# Nanobody mutations at a phosphatase-like domain interface

A leucine in a surface loop is the most distinctive residue of this site on the target, a beta-lactamase hydrolase-like protein phosphatase-like domain-containing protein from Pseudomonadota. The structures and outcomes described here are all computed, and none comes from an assay.

Target sequence: MTALLELTDTLSMAGQIQPADVAQLAAAGYETIICNRPDDEEPHQPSMDSIEEACAEAGVTFVRYPVTALTFPGDDLAAMDDAMNSGKKTLAYCRSGARSTNLWVATLAGEERQAAAVRAQQLGIPLSFVMQLG

Starting nanobody: ELQLVESGGGLVQAGGSLTVSCAASGDISGVSLMGWSRQAPGKERELVAEIFGTGRANYADTVKGRFTISRDNAKNTLYLQMNSLKPEDTAMYYCAAVTPSGIDPVLHWGQGTQVTVSG

Predicted structure:
């Protein structure tokens, strides 16, 4: 299973997960899994459908919010704020975790965004996508 | 550095068709994502279409069924075929490419080509 990096007490990020990882995440207490990666980005990439099916079997809520460098931050950032910042134990994933981390920073404003940016830097995650928003 | 040059823009009547092209300065066979965005006067730039290296394409709802994105890796060229054009499609059309760089992808933009739909 891909390494998890904690952004907050309740939010973690990761690179691409596999359907088989979902049962372990459920056992660890994750209630929500968010996918920020479009299907068919790379060969042999698990589909969102396959991850969603595993989530349904494990009783985990699956949230689809795919973005690319050309579509960031998507068209419903309020939905990402609700999903990422709910207080429920949540994992967000994309190819490497960078898009998911940048989306999280983008959901926040003011001092909270500044603190989130510091956390991302501590974890070694570049904020190139957020920087493009200006 | 990858450079992108758009061409094929012009004036076309409503209902007409036009193909815009984007020539890349280097090999695009390894480019993970390419796309077209557009910007009309007084509006923000918006995605029109994007295509992954796998060939999977996505389109904005406003152009689905009318526009087709394709890439020819042998010619290092990205295309946008635009059919059933409407005055609302009038905009500067920009080519984009995203090159992989570990977890920090690099976004390249062209200078744009003007498409004007009259009538």
């Amino acid at each position: 299973m891909t390494a998890l990096l904690e952004l907050t007490d309740t939010l973690s990020m990761a690179g691409q997960i596999q359907p088989a990882d979902v049962a372990q995440l459920a056992a660890a207490g994750y209630e929500t899994i968010i996918c920020n990666r479009p299907d068919d980005e790379e060969p042999h990439q698990p589909s969102m459908d396959s991850i969603e099916e595993a989530c349904a079997e494990a009783g985990v809520t699956f949230v689809r919010y795919p973005v690319t460098a050309l579509t960031f931050p998507g068209d419903d950032l309020a939905a990402m704020d609700d999903a990422m910042n709910s207080g429920k134990k949540t994992l967000a994933y994309c190819r490497s975790g960078a898009r998911s981390t940048n989306l999280w920073v983008a959901t926040l404003a003011g001092e909270e965004r500044q603190a989130a940016a510091v956390r991302a830097q501590q974890l070694g995650i570049p904020l190139s996508f957020v920087m493009q928003l200006g | 550095e990858l450079q992108l040059v758009e061409s094929g823009g012009g004036l076309v009547q409503a209902g007409g068709s036009l193909t815009v092209s984007c020539a890349a300065s280097g090999d695009i066979s390894g480019v993970s994502l390419m796309g077209w965005s557009r910007q009309a006067p007084g509006k923000e730039r918006e995605l029109v279409a994007e295509i992954f290296g796998t060939g999977r394409a996505n389109y904005a709802d406003t152009v689905k069924g009318r526009f087709t994105i394709s890439r020819d890796n042998a010619k290092n060229t990205l295309y946008l075929q635009m059919n059933s054009l409407k005055p609302e499609d009038t905009a500067m059309y920009y080519c984009a490419a995203v090159t992989p760089s570990g977890i920090d992808p690099v976004l390249h933009w062209g200078q744009g080509t003007q498409v004007t739909v009259s009538g």

Numbering runs sequentially along each chain and follows no antibody scheme. In the starting complex that leucine, target L70, is surrounded by binder L33, L47, A96, V98 and W109. CDR2 faces the target's acidic loop, P38 to P43, while CDR3 reaches target R95, S96 and the stretch from P126 to Q132. Each candidate is made from, and compared with, the current lead, initially the starting nanobody.

## A96K

Binder A96, in CDR3, rests its methyl group against target L70. Replacing it with lysine is predicted to weaken binding greatly, so alanine stays. The mutant has no reliable modelled pose, but a long, charged side chain probably fits poorly into the nonpolar space around the leucine.

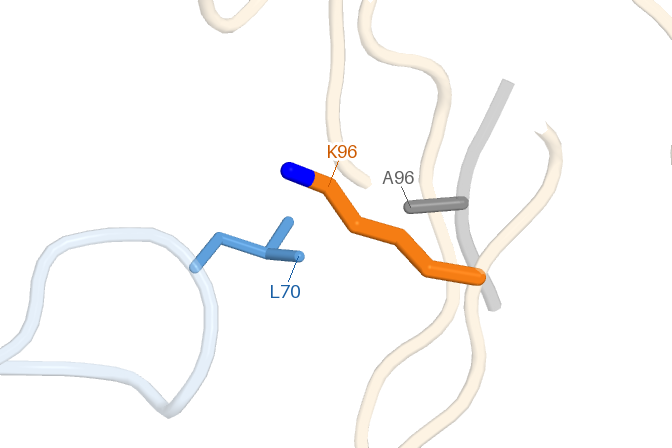
A96K is shown beside target L70, with the old side chain in gray, the new one in orange and the target in blue. The close-ups each come from a single predicted structure, whose polar contacts are dashed; a bond that most other predictions lack is treated as absent in the text.

## G35K

This candidate puts lysine in CDR1, where G35 only grazes target L70. Predicted binding is far weaker, and the mutation is dropped. Again the complex cannot be placed with confidence; the lysine may take up room that the leucine needs.

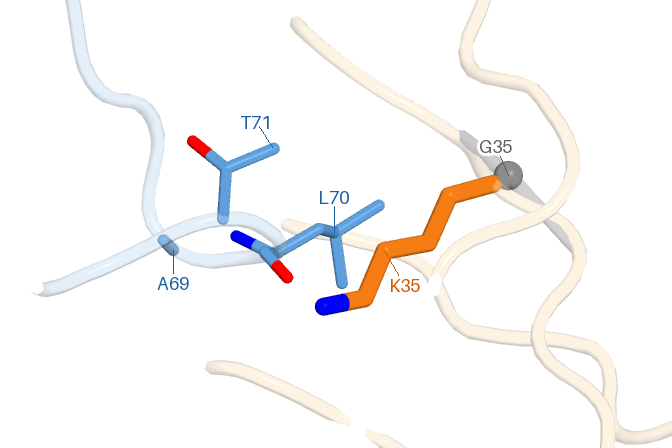
G35K is laid onto the earlier design's pose, near target A69, L70 and T71.

## R56M

Methionine replaces R56 of CDR2, which lies against target D40 and forms a salt bridge with it. Predicted binding is essentially unchanged, and the current lead stands. M56 still touches D40 without the charge pairing, suggesting that a long side chain can do about as well through packing alone.

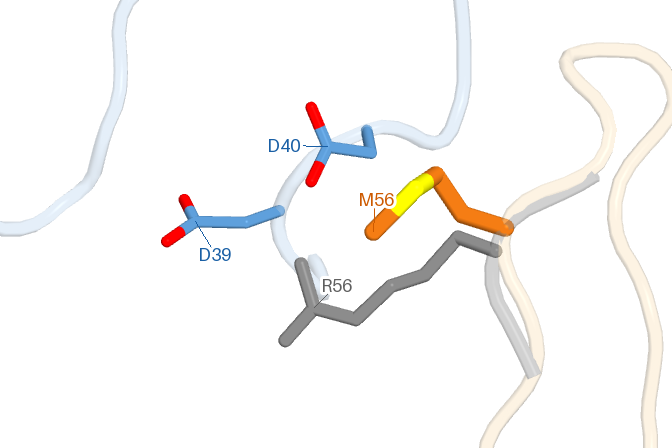
R56M is shown with target D39 and D40.

## P100E

P100, in CDR3, has no consistent contact with the target. Glutamate here is predicted to strengthen binding, and the candidate becomes the current lead. E100 forms a salt bridge with target R95, so the gain likely comes from giving an unused position an oppositely charged partner.

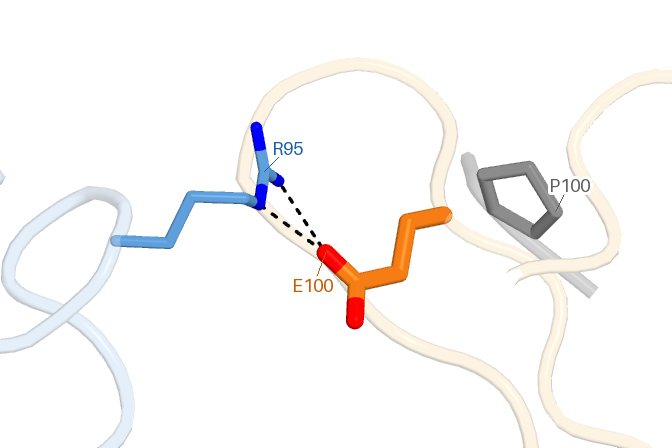
P100E is shown with target R95.

## R56K

Binder R56, still packed against and salt-bridged to target D40, now becomes lysine. The mutation is predicted to strengthen binding and is carried forward. K56 keeps the packing and a positive charge near the acidic loop, but shows no salt bridge. These contacts do not explain the gain.

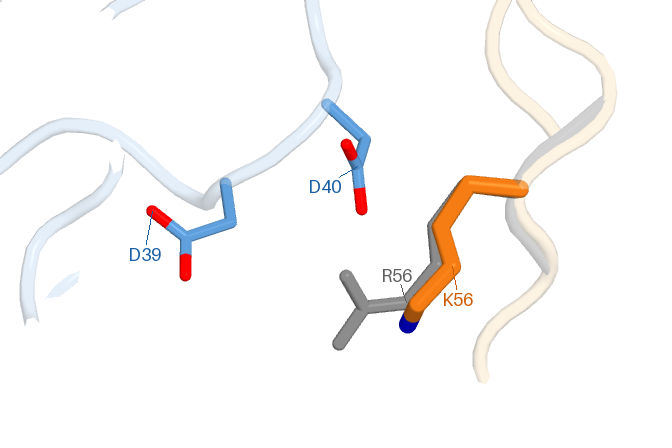
R56K appears beside target D39 and D40.

## T54Y + I103T

In CDR2, T54 hydrogen-bonds to the backbone of target D40 and sits against E42 and P43; in CDR3, I103 contacts target S96, I125 and P126. Together, the two mutations are predicted to weaken binding sharply, and neither is kept.

Y54 lies along target E41, E42 and P43 without the hydrogen bond, while T103 only brushes target S96, A98 and P126. Binder W109 also loses contact with target L70. Either the lost bond or the reduced nonpolar packing could be responsible, and the pair does not separate them.

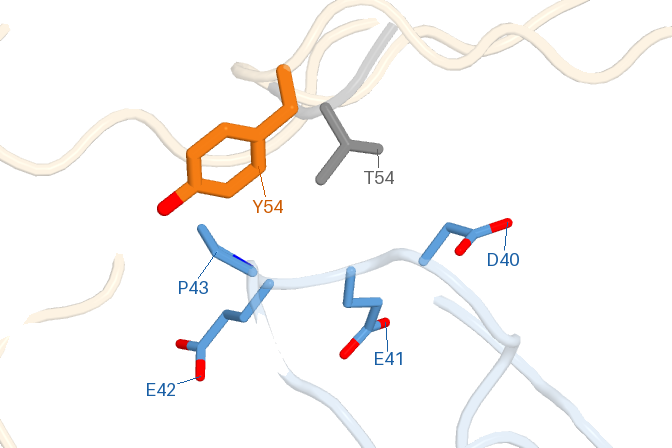
T54Y is shown with target D40, E41, E42 and P43.

## K56N

Asparagine takes the place of binder K56, which leans on target D40. Predicted binding weakens, so lysine is retained. N56 still touches D40 and adds a hydrogen bond to the backbone of target D39, which apparently does not compensate for a shorter, uncharged side chain.

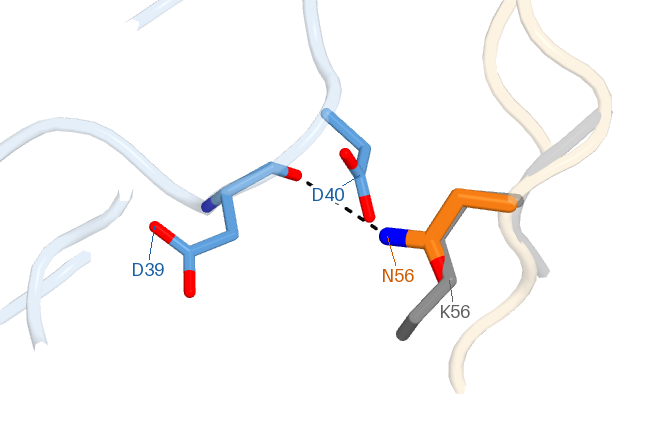
K56N is shown with target D39 and D40.

## K56E

This mutation reverses the charge of binder K56 where it meets target D40. It is predicted to weaken binding and is set aside. E56 remains against D40, bringing two carboxylates close together, and their repulsion is the likely cost.

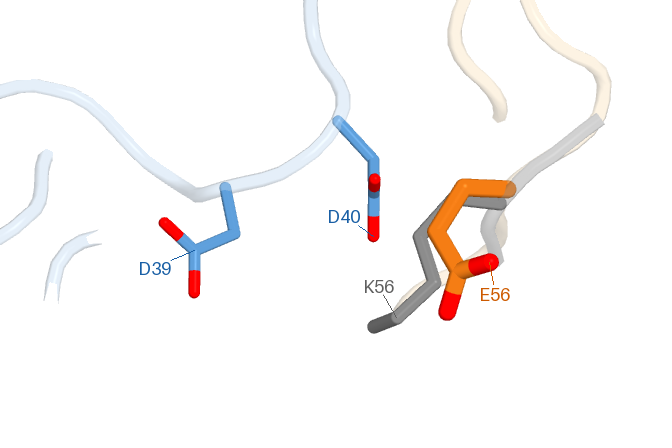
K56E appears next to target D39 and D40.

## T54S

Serine removes a methyl group from binder T54, which bonds to the target D40 backbone and contacts E42 and P43. The result is a large predicted weakening of binding, and threonine stays.

S54 preserves the hydrogen bond but no longer meets E42 or P43, while binder K56 gains a salt bridge to D40. The methyl group's fit against the loop therefore seems to matter more than the added charge pair.

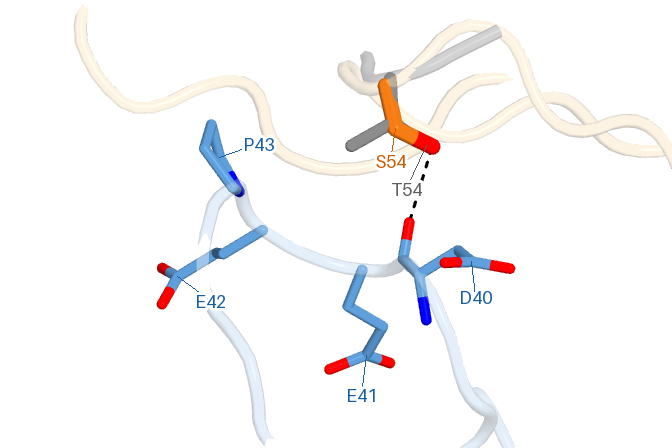
T54S is shown beside target D40, E41, E42 and P43.

## P105Y

P105, in CDR3, touches F129 on a target helix. Tyrosine at this position is predicted to strengthen binding and joins the current lead.

Y105 contacts target A69, S128, F129 and Q132, and hydrogen-bonds to Q132 and the S128 backbone. A broad ring with a polar tip plausibly suits this mixed surface. The gain comes even though binder E100 now lies near the like charge of target E42.

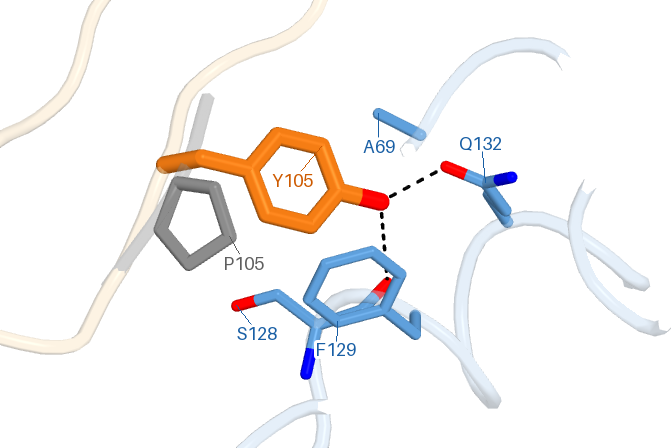
P105Y is shown among target A69, S128, F129 and Q132.

## E50Q + G102D

E50 of CDR2 touches and hydrogen-bonds to target T68, and G102 of CDR3 makes a backbone hydrogen bond with target R95. Mutating both leaves predicted binding about where it was, and the pair is not adopted.

Q50 and D102 preserve these contacts, which may mean that neither interaction depends on the original side chain's charge. Binder Y105 trades its packing against target A69 and S128 for hydrogen bonds to target R95 and R99.

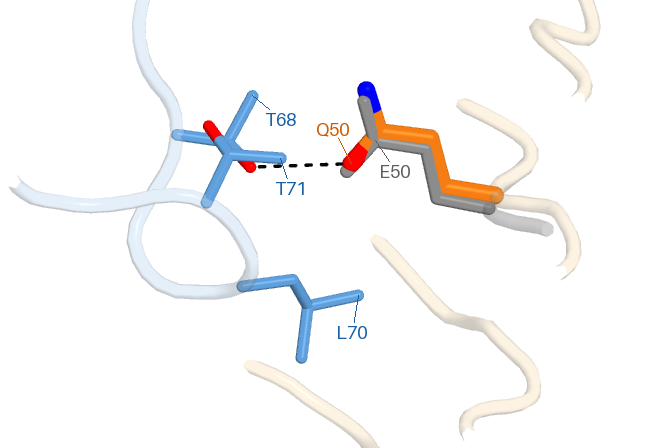
E50Q is shown with target T68, L70 and T71.

## G53S

Serine is introduced at G53, a CDR2 residue with no lasting target contact. There is no appreciable change in predicted binding, so glycine remains. S53 just reaches target E41, probably too lightly to contribute.

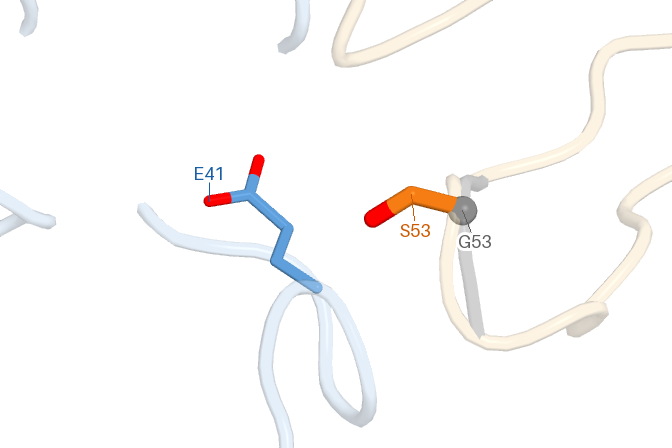
G53S appears with target E41.

## D104W + L107N

Both positions are in CDR3: D104 contacts target P126 and hydrogen-bonds to S128, while L107 rests on target Q132. This candidate is predicted to weaken binding severely and is discarded.

W104 keeps the P126 contact but lacks the bond to S128, and N107 hydrogen-bonds to target Q132 and the A69 backbone. Binder I103 loses target S96 and binder Y105 loses target A69, although binder E100 is no longer close to target E42. Such scattered changes suggest a disturbed CDR3 fit, which cannot be assigned to either mutation alone.

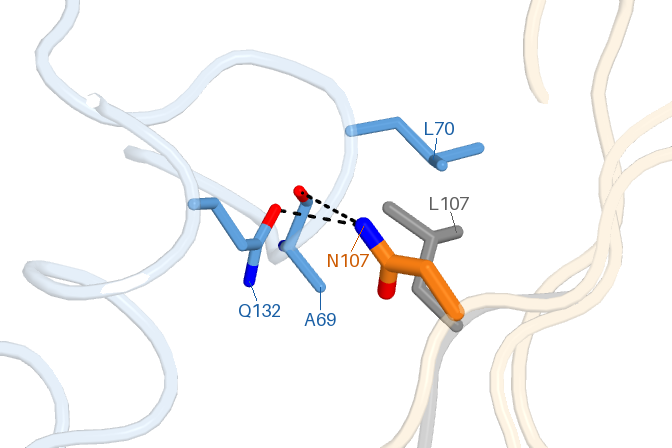
L107N is shown with target A69, L70 and Q132.

## K56R

Binder K56, in contact with target D40, reverts to arginine. Binding is predicted to stay much the same, and the current lead keeps lysine.

R56 restores the salt bridge to D40, while binder Y105 again exchanges packing on target A69 and S128 for hydrogen bonds to target R95 and R99. Lysine's earlier advantage does not reappear, so it may depend on the rest of the binder, which now includes Y105.

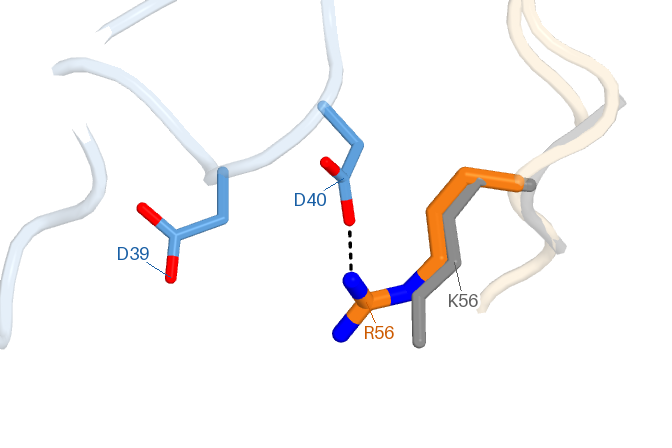
K56R is shown beside target D39 and D40.

## S32G + T99E

Neither S32 in CDR1 nor T99 in CDR3 makes a persistent contact with the target. The combined mutations are predicted to strengthen binding, and both are carried forward. G32 and E99 make no such contact either, leaving the gain unexplained at the interface. An effect on loop shape is possible, but neither mutation can be credited individually.

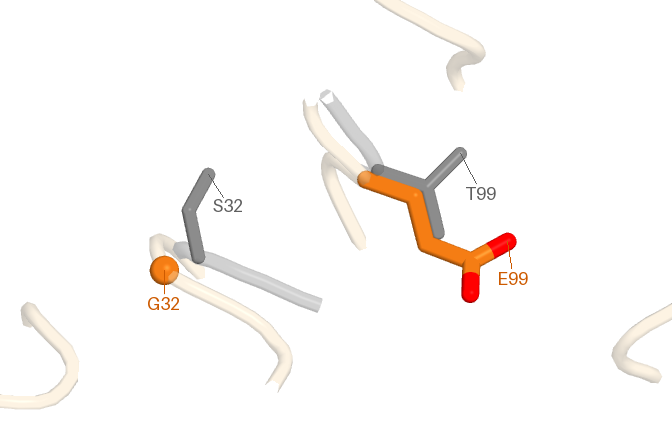
S32G + T99E is shown with no target residue near enough to be drawn.

## F52Y

F52, in CDR2, nestles against target P38, E41 and T68. Adding a hydroxyl to its ring is predicted to weaken binding, so phenylalanine is kept. Y52 touches the same residues, and the contacts offer no clear cause; the space may poorly accommodate the extra polar group.

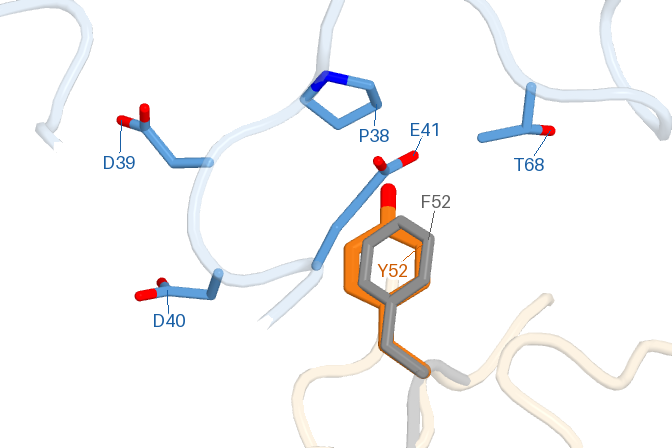
F52Y is shown with target P38, D39, D40, E41 and T68.

## F52W

Tryptophan puts a larger ring where binder F52 meets target P38, E41 and T68. Predicted binding weakens, and the current lead is unchanged.

W52 retains those partners, but binder T54 loses target E42 and P43. New backbone-mediated hydrogen bonds link binder K56 to target D39 and binder I103 to target S96. The added bulk may disturb neighbouring packing, consistent with both larger aromatics faring worse than phenylalanine.

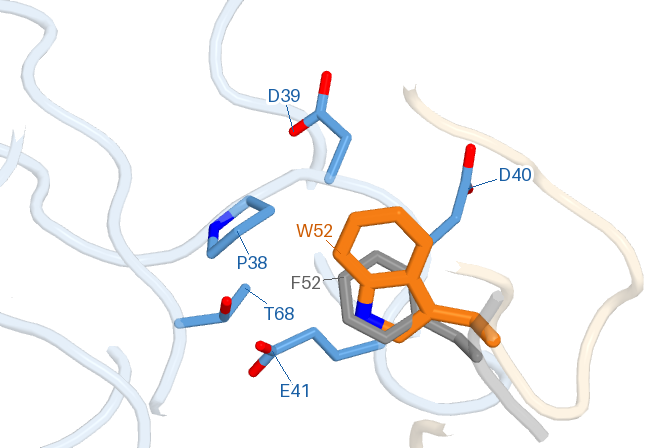
F52W is shown with target P38, D39, D40, E41 and T68.

## S32G + R56K + T99E + P100E + P105Y

The best design overall carries these five mutations. Its interface is modelled with confidence, and it is predicted to bind far more strongly than the starting nanobody.

Final sequence: ELQLVESGGGLVQAGGSLTVSCAASGDISGVGLMGWSRQAPGKERELVAEIFGTGKANYADTVKGRFTISRDNAKNTLYLQMNSLKPEDTAMYYCAAVEESGIDYVLHWGQGTQVTVSG

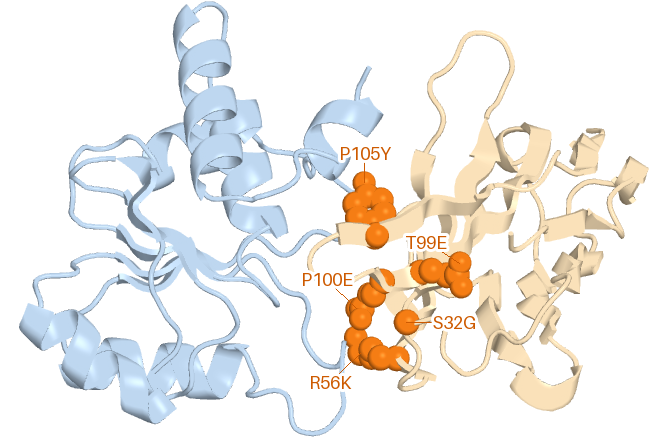
The whole final complex shows the target in pale blue and the binder in pale orange, with side chains that differ from the start as orange spheres.

## What the predictions favor

Around target L70, the predictions favor a nonpolar lining of binder L33, L47, A96, V98 and W109, with the small G35 and A96 retained. Lysine at either position is strongly disfavored.

At the acidic loop, they favor close fit: phenylalanine over larger aromatics at binder position 52, and threonine at 54 for both its hydrogen bond and its methyl packing. Position 56 suits a long side chain, with lysine matching or exceeding arginine and methionine comparable to arginine; asparagine and glutamate are best avoided.

In CDR3, they favor glutamate at 100 opposite target R95 and tyrosine at 105 against the target helix. Binder I103, D104 and L107 are worth preserving, and G32 with E99 is favored, although the evidence for these comes only from paired mutations. Throughout the site, an extra hydrogen bond or salt bridge is no guarantee of stronger predicted binding, especially when existing packing is lost.